The target is N-(5'-phosphoribosyl)anthranilate isomerase from Pseudomonadota.

Target sequence: MSTRVKICGLTRSEDVSAAVGCGADAVGFVFFEPSPRSVTVDHAVALAREVPAFVSAVGLFVNPQPDFVNEVLNRVPLDLLQFHGDESPEFCRSFGRRWIKAVRVREEGQIEQAFSDYQGASGLLVDAWAPDKFGGTGQSFNWDLIPARRSMPLILAGGLSSANVADAVTRVKPWAVDVSGGVERSKGIKDIQKISDFIKEVHRVCKTD

Starting minibinder sequence: MDDRDGALSREEIRKLMREYIKENGLDIDDEELEPMVKYLKRQGMTEEELRKRAEDLIILFIHI

Computed backbone of the complex, before any changes:
């Protein structure tokens, strides 16, 4: 029916308020130190408290130590874990909390394999973003390579913005779309108008026949 | 942490990362680079690992 929207990489209270107020279904907090969108655990406690009922607070990790994940789970009111690295299915299952696995798509067959490998996930996030400066490795896959048969909800990510999300939703028919840089004024700082435009485009295409 | 078996120093990591950034025309300044270097040092990265995984790591650092 209606495609859900996740706004990821929130670092400021005003950006959490903007995402929620514009109609995001989920918001994401990044616990990956090298990222310009990274938040400390202390900061995330304050930000996540501002997320109201029926908006999911998602914590994003990349190859974390287990003790760190447990620290975050004990202190930050998260609803869902997102594992965006090379984490094994066994690692992802070990925390007793609902989780999604991101597949950084670089070659054919990865998505199908991930549906098989990551059983027990609440969804599979397909991420194929790369900077143009990588030459012939731009986007590493065609959206048409995303399988029609899906054993769990599919979340489409990677290079989305208000300019392409209607097309992405129409062609892929994902459970949800995820956006981070495409709604930013600068790295880690969201632009409320871009968030609004993005969510409106998703809602527009879902309402049209 | 144990960073034996050819683990790079921060300065060596920084040099290799700067070379990769320049070679690929990436817009990453020194302030953005330093958290990446700290992360890679904590992982105990060797030169072989860094060269093999540089593309993947940079994509993660920028994208995430």
């Amino acid at each position: 029916m209606s495609t859900r929207v996740k706004i990821c990489g929130l670092t400021r209270s005003e950006d959490v308020s903007a995402a929620v107020g514009c109609g995001a279904d989920a918001v994401g907090f990044v616990f990956f130190e090298p990222s310009p969108r990274s938040v400390t655990v202390d900061h995330a406690v304050a930000l996540a408290r501002e997320v109201p009922a029926f908006v999911s607070a998602v914590g994003l990790f990349v190859n974390p130590q287990p003790d760190f994940v447990n620290e975050v789970l004990n202190r930050v009111p998260l609803d869902l874990l997102q594992f965006h690295g090379d984490e094994s299915p066994e690692f992802c299952r070990s925390f007793g909390r609902r989780w999604i696995k991101a597949v950084r798509v670089r070659e054919e067959g990865q998505i199908e394999q991930a549906f098989s490998d990551y059983q027990g996930a609440s969804g599979l996030l397909v991420d194929a973003w790369a900077p143009d400066k990588f030459g012939g490795t731009g986007q590493s896959f065609n959206w048409d390579l995303i399988p029609a048969r899906r054993s769990m909800p599919l979340i489409l990510a990677g290079g989305l913005s208000s300019a392409n999300v209607a097309d992405a939703v129409t062609r892929v028919k994902p459970w949800a779309v995820d956006v981070s840089g495409g709604v930013e004024r600068s790295k880690g700082i969201k632009d409320i108008q871009k968030i609004s435009d993005f969510i409106k485009e998703v809602h527009r295409v879902c309402k049209t026949d | 942490m144990d960073d034996r078996d050819g683990a790079l120093s921060r300065e060596e990591i920084r040099k290799l990362m700067r070379e990769y950034i320049k070679e690929n025309g990436l817009d990453i300044d020194d302030e953005e680079l330093e958290p990446m270097v700290k992360y890679l040092k904590r992982q105990g990265m060797t030169e072989e690992e860094l060269r093999k995984r540089a593309e993947d790591l940079i994509i993660l650092f920028i994208h995430i």

All structures and binding changes described here are computed predictions, not laboratory measurements.

## Mutant 1: N24H + P35A

N24H + P35A is predicted to bind more weakly than the starting design, the initial reference. In the binder's first helix, H24 rests against target F134 as the asparagine does. In its second helix, A35 only grazes target E33 and P34, like the proline. These similar contacts leave the decline unexplained.

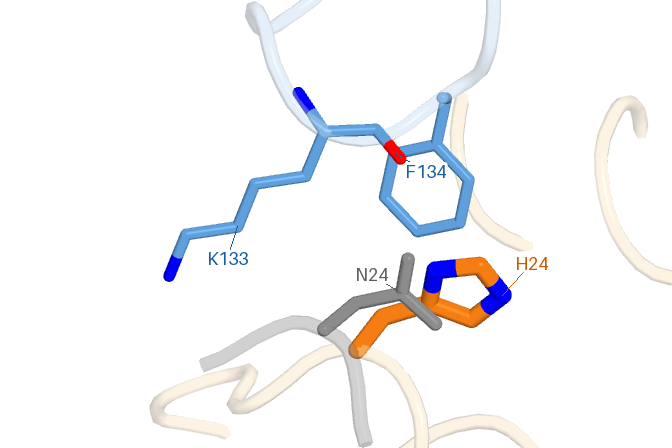
N24H near target K133 and F134, with the old side chain gray, the new one orange and target residues blue. Throughout, dashed lines are the polar contacts of just the one model drawn; some don't hold up in repeat predictions, and the text doesn't count them.

## Mutant 2: I58W + F61L

The predicted effect of I58W + F61L on binding is unfavorable. Both swaps lie in the binder's third helix. L61 keeps the phenylalanine's contacts with target F32 and P34. I58 brushes target F134, whereas W58 finds no lasting partner, so its added bulk appears to offer the interface nothing.

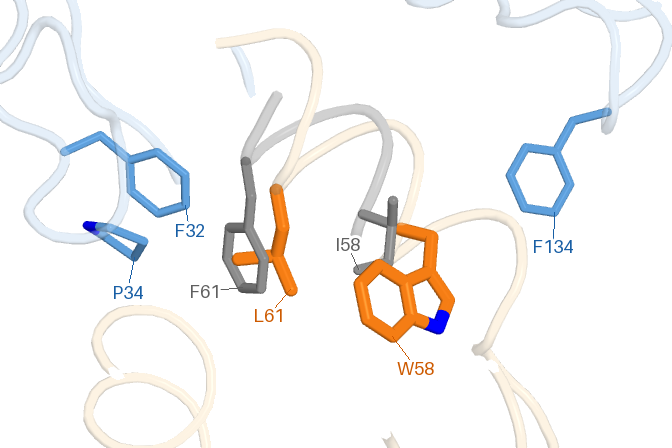
I58W and F61L with target F32, P34 and F134.

## Mutant 3: Y39D + L60I

Y39D + L60I seems to hurt modelled binding. Binder Y39, in the second helix, lies against target F32 and P34, but aspartate reaches only P34. Binder L60, in the third, nestles among target F32, V62 and R104, but isoleucine retains only V62. Both swaps uncover F32, and losing this nonpolar packing may explain the result.

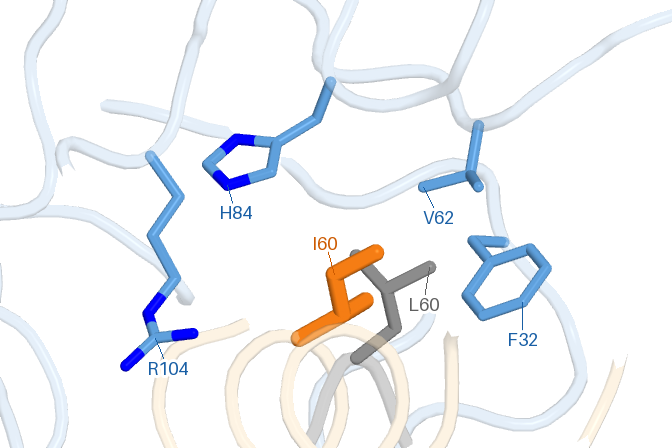
L60I with target F32, V62, H84 and R104.

## Mutant 4: L26Q + M36R

Predicted binding of L26Q + M36R is weaker than that of the reference. The binder's loop residue L26 leans on target F134, while polar Q26 merely skims target P131. Binder R36 touches target P34 more firmly than methionine does, but brings positive charge near target K187. Lost hydrophobic contact and repulsion could both contribute.

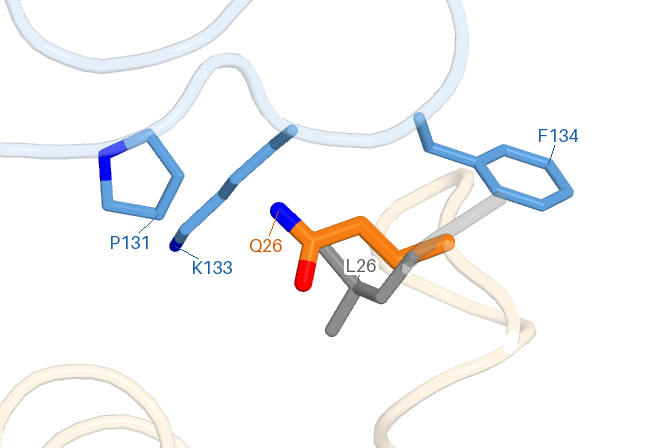
L26Q with target P131, K133 and F134.

## Mutant 5: Y39F + L60E

Y39F + L60E is predicted to lower affinity. Binder F39 preserves the tyrosine's contacts. Binder E60 keeps the leucine's neighbors and forms a salt bridge with target R104, but binder D56 loses its own bridge to that arginine. The glutamate also sits near negatively charged target D86, in a partly nonpolar site that probably suits it poorly.

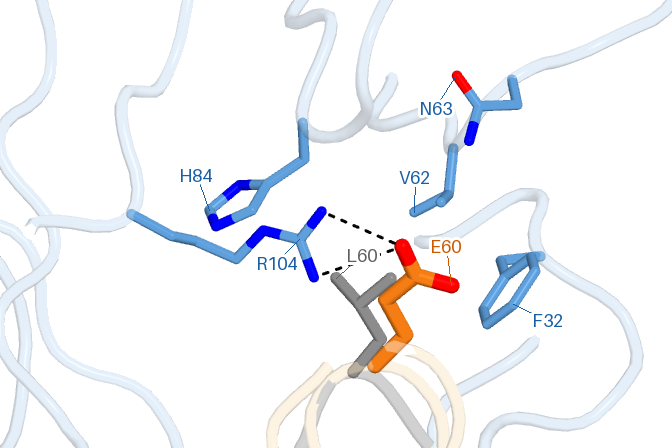
L60E with target F32, V62, N63, H84 and R104.

## Mutant 6: Y39T + I58F

With Y39T + I58F, computed binding is diminished. Like aspartate, threonine at binder position 39 touches target P34 but misses F32, suggesting that spanning both takes a large side chain. Binder F58, like tryptophan, makes no stable contact, and binder I62 loses touch with target W129.

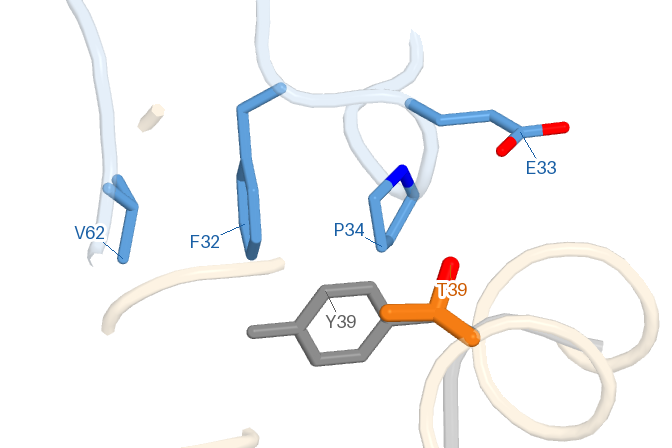
Y39T with target F32, E33, P34 and V62.

## Mutant 7: E32R + F61L

E32R + F61L is predicted to be about neutral for binding, so the reference stays. Arginine at binder position 32 replaces a salt bridge to target K187 with a like-charge encounter, while binder L61 again meets target F32 and P34. Binder Y39 gains a hydrogen bond to target N63, which may compensate. The tolerance of L61 here hints that I58W is the costlier swap in mutant 2.

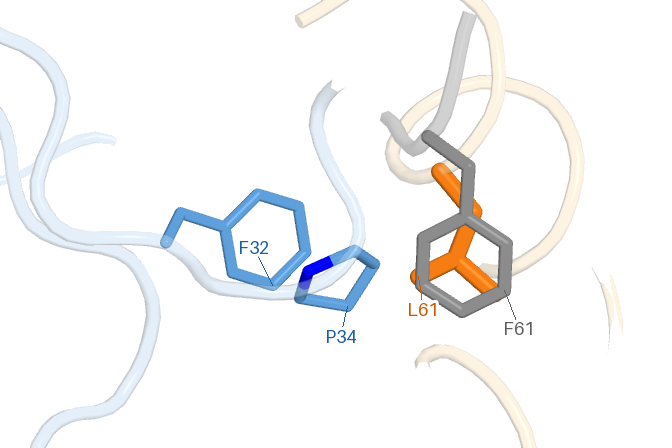
F61L with target F32 and P34.

## Mutant 8: L60N + I62Y

L60N + I62Y appears to impair predicted binding. Binder Y62 keeps the isoleucine's contact with target W129, reaches target K187 and makes a backbone hydrogen bond to target R37. However, polar N60 scarcely meets the leucine's partners F32 and V62, and binder F61 and I64 also lose target F32. Loosening this hydrophobic cluster plausibly outweighs the gains.

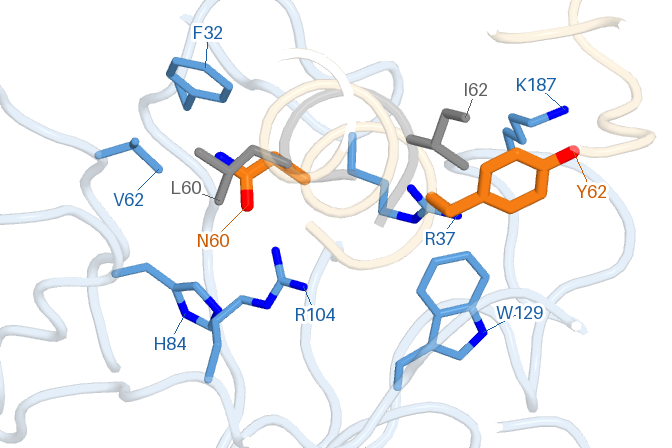
L60N and I62Y with target F32, R37, V62, H84, R104, W129 and K187.

## Mutant 9: P35F + L60I

Modelled binding of P35F + L60I falls below that of the reference. Despite its size, binder F35 only brushes target P34. Binder I60 holds target F32 and V62 but again misses R104, perhaps because it branches closer to the backbone than leucine. The binder also shifts position, and its L26 loses target F134.

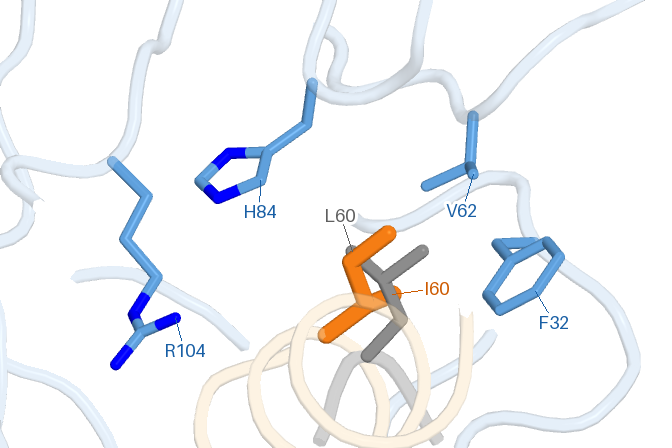
L60I with target F32, V62, H84 and R104.

## Mutant 10: I59Y + I64V

I59Y + I64V is predicted to enhance affinity, and it becomes the reference. In the binder's third helix, I59 touches target W129, P131 and F134. Tyrosine instead lies against R104, D127 and W129 and hydrogen-bonds to D127, a pairing unavailable to isoleucine. At the binder's tip, V64 keeps the contacts with target F32 and H84 and the backbone hydrogen bonds to S35 and R37, and adds target L60. Either swap may supply the gain.

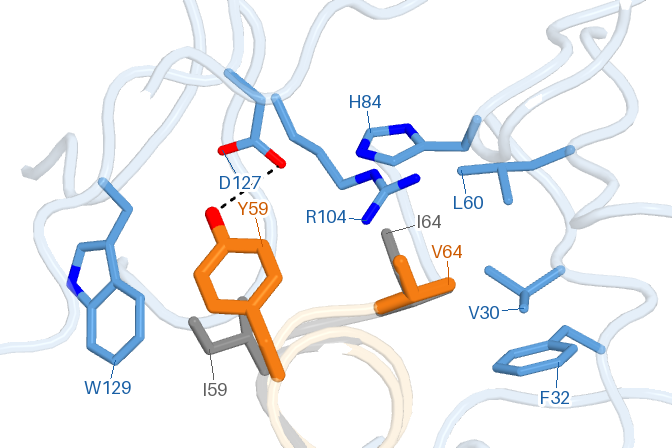
I59Y and I64V with target V30, F32, L60, H84, R104, D127 and W129.

## Mutant 11: E55K + L60M

Adding E55K + L60M to the new reference diminishes expected binding. Binder E55, in the third helix, rests on target F134, whereas lysine only skims it and P131. Binder Y20 loses F134 too. Binder M60 keeps all the leucine's partners, so the visible cost lies around F134, although methionine could also fit less well.

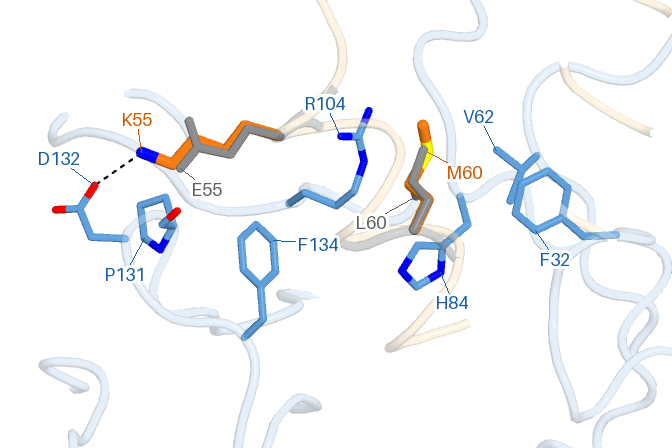
E55K and L60M with target F32, V62, H84, R104, P131, D132 and F134.

## Mutant 12: Y39F + H63N

The computed effect of Y39F + H63N is unfavorable. Binder F39 again keeps target F32 and P34. Binder H63, ending the third helix, touches target W129 and hydrogen-bonds to D127, but the smaller asparagine only grazes target R37. Giving up that bond with no replacement at this position may be costly, though the missing tyrosine hydroxyl could also matter.

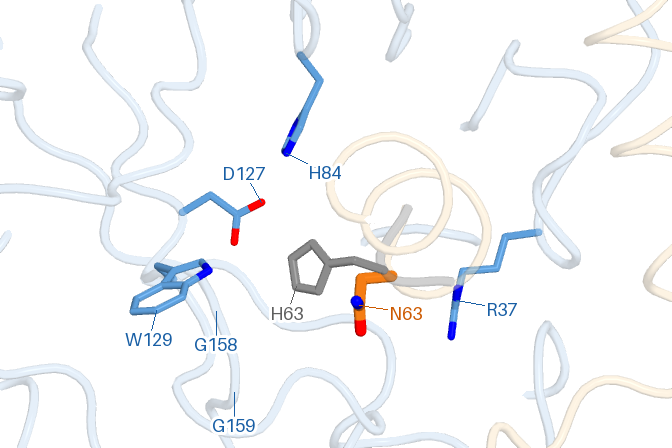
H63N with target R37, H84, D127, W129, G158 and G159.

## Mutant 13: Y20N + L26I

Y20N + L26I seems to harm predicted binding. Binder Y20, in the first helix, lies against target F134, and the short, polar asparagine loses this aromatic contact. Binder I26 still touches F134, but neighboring D27 loses the backbone hydrogen bond to target K187 gained in mutant 10. Either loss could account for the decline.

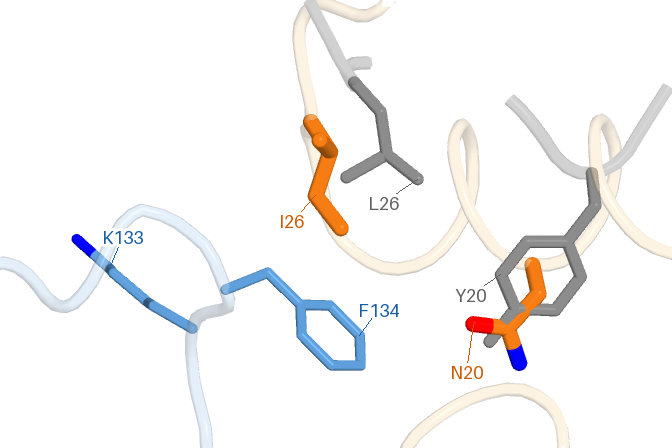
Y20N and L26I with target K133 and F134.

## Mutant 14: E55D + H63N

E55D + H63N is predicted to bind more strongly than the reference and replaces it. The shorter D55 trades contact with target F134 for a salt bridge to target K133. Binder N63 again gives up D127 and W129, but now hydrogen-bonds to the backbone of target F134. Binder Y59 also reaches F134, and binder R53 bridges to target D86. Comparison with mutant 12 suggests that the value of N63 depends on the swap accompanying it.

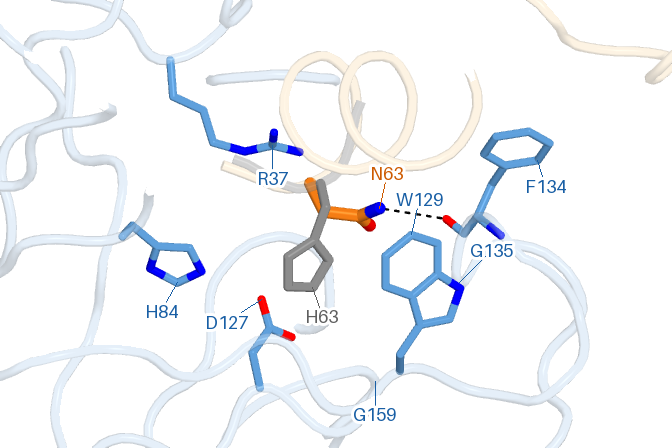
H63N with target R37, H84, D127, W129, F134, G135 and G159.

## Mutant 15: P35M + Y59W

P35M + Y59W is predicted to reduce affinity. Binder M35 makes fuller contact with target E33 than proline does. Binder W59 retains the tyrosine's packing against target R104, D127, W129 and F134, but not its hydrogen bond to D127. This suggests that the hydroxyl matters, although replacing the proline may also contribute.

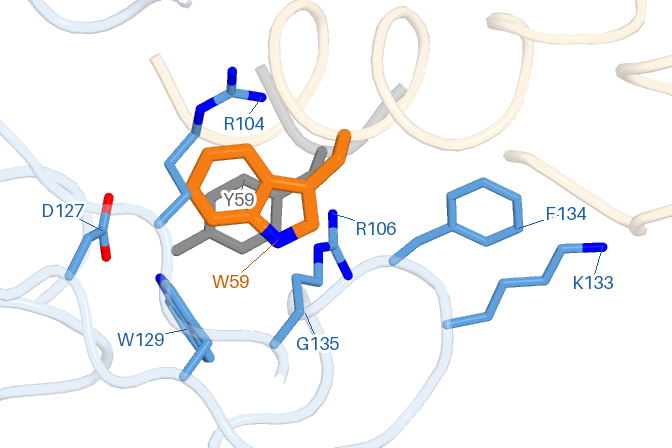
Y59W with target R104, R106, D127, W129, K133, F134 and G135.

## What the target wants

The best design overall is mutant 14, which carries E55D + I59Y + H63N + I64V. It has a confidently modelled interface and is predicted to bind better than the starting design.

Final sequence: MDDRDGALSREEIRKLMREYIKENGLDIDDEELEPMVKYLKRQGMTEEELRKRADDLIYLFINV

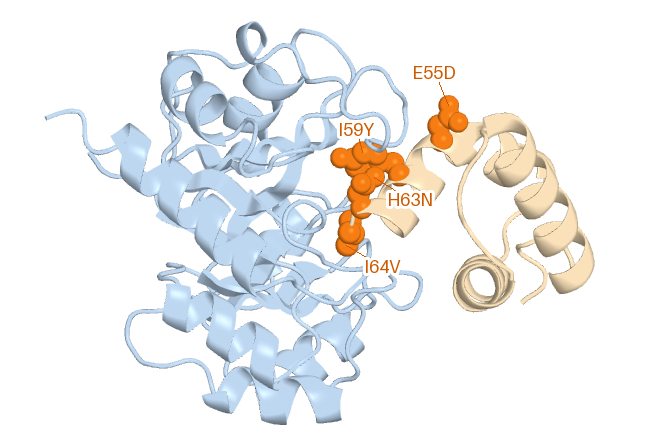
The final complex, with the target pale blue, the binder pale orange and side chains that differ from the start as orange spheres.

The predictions favor hydrophobic cover over target F32, P34 and V62: tyrosine at binder position 39, leucine at 60, phenylalanine or possibly leucine at 61, and valine at 64, whose backbone bonds to target S35 and R37. Around target F134 they favor keeping binder Y20 and L26.

Polar partners complete the modelled interface. Binder Y59 combines aromatic packing with a hydrogen bond to target D127, acidic D55 and D56 meet target K133, R104 and R106, and basic K38 and R42 meet target E33. Binder N63 is favored alongside D55, where it bonds to the target backbone.

Every swap was tested in a pair, so individual blame is uncertain. Still, the predictions argue against small polar residues at binder positions 20 and 39, glutamine at 26, lysine at 55, aromatics at 58, tryptophan at 59, and replacing P35 or, above all, L60.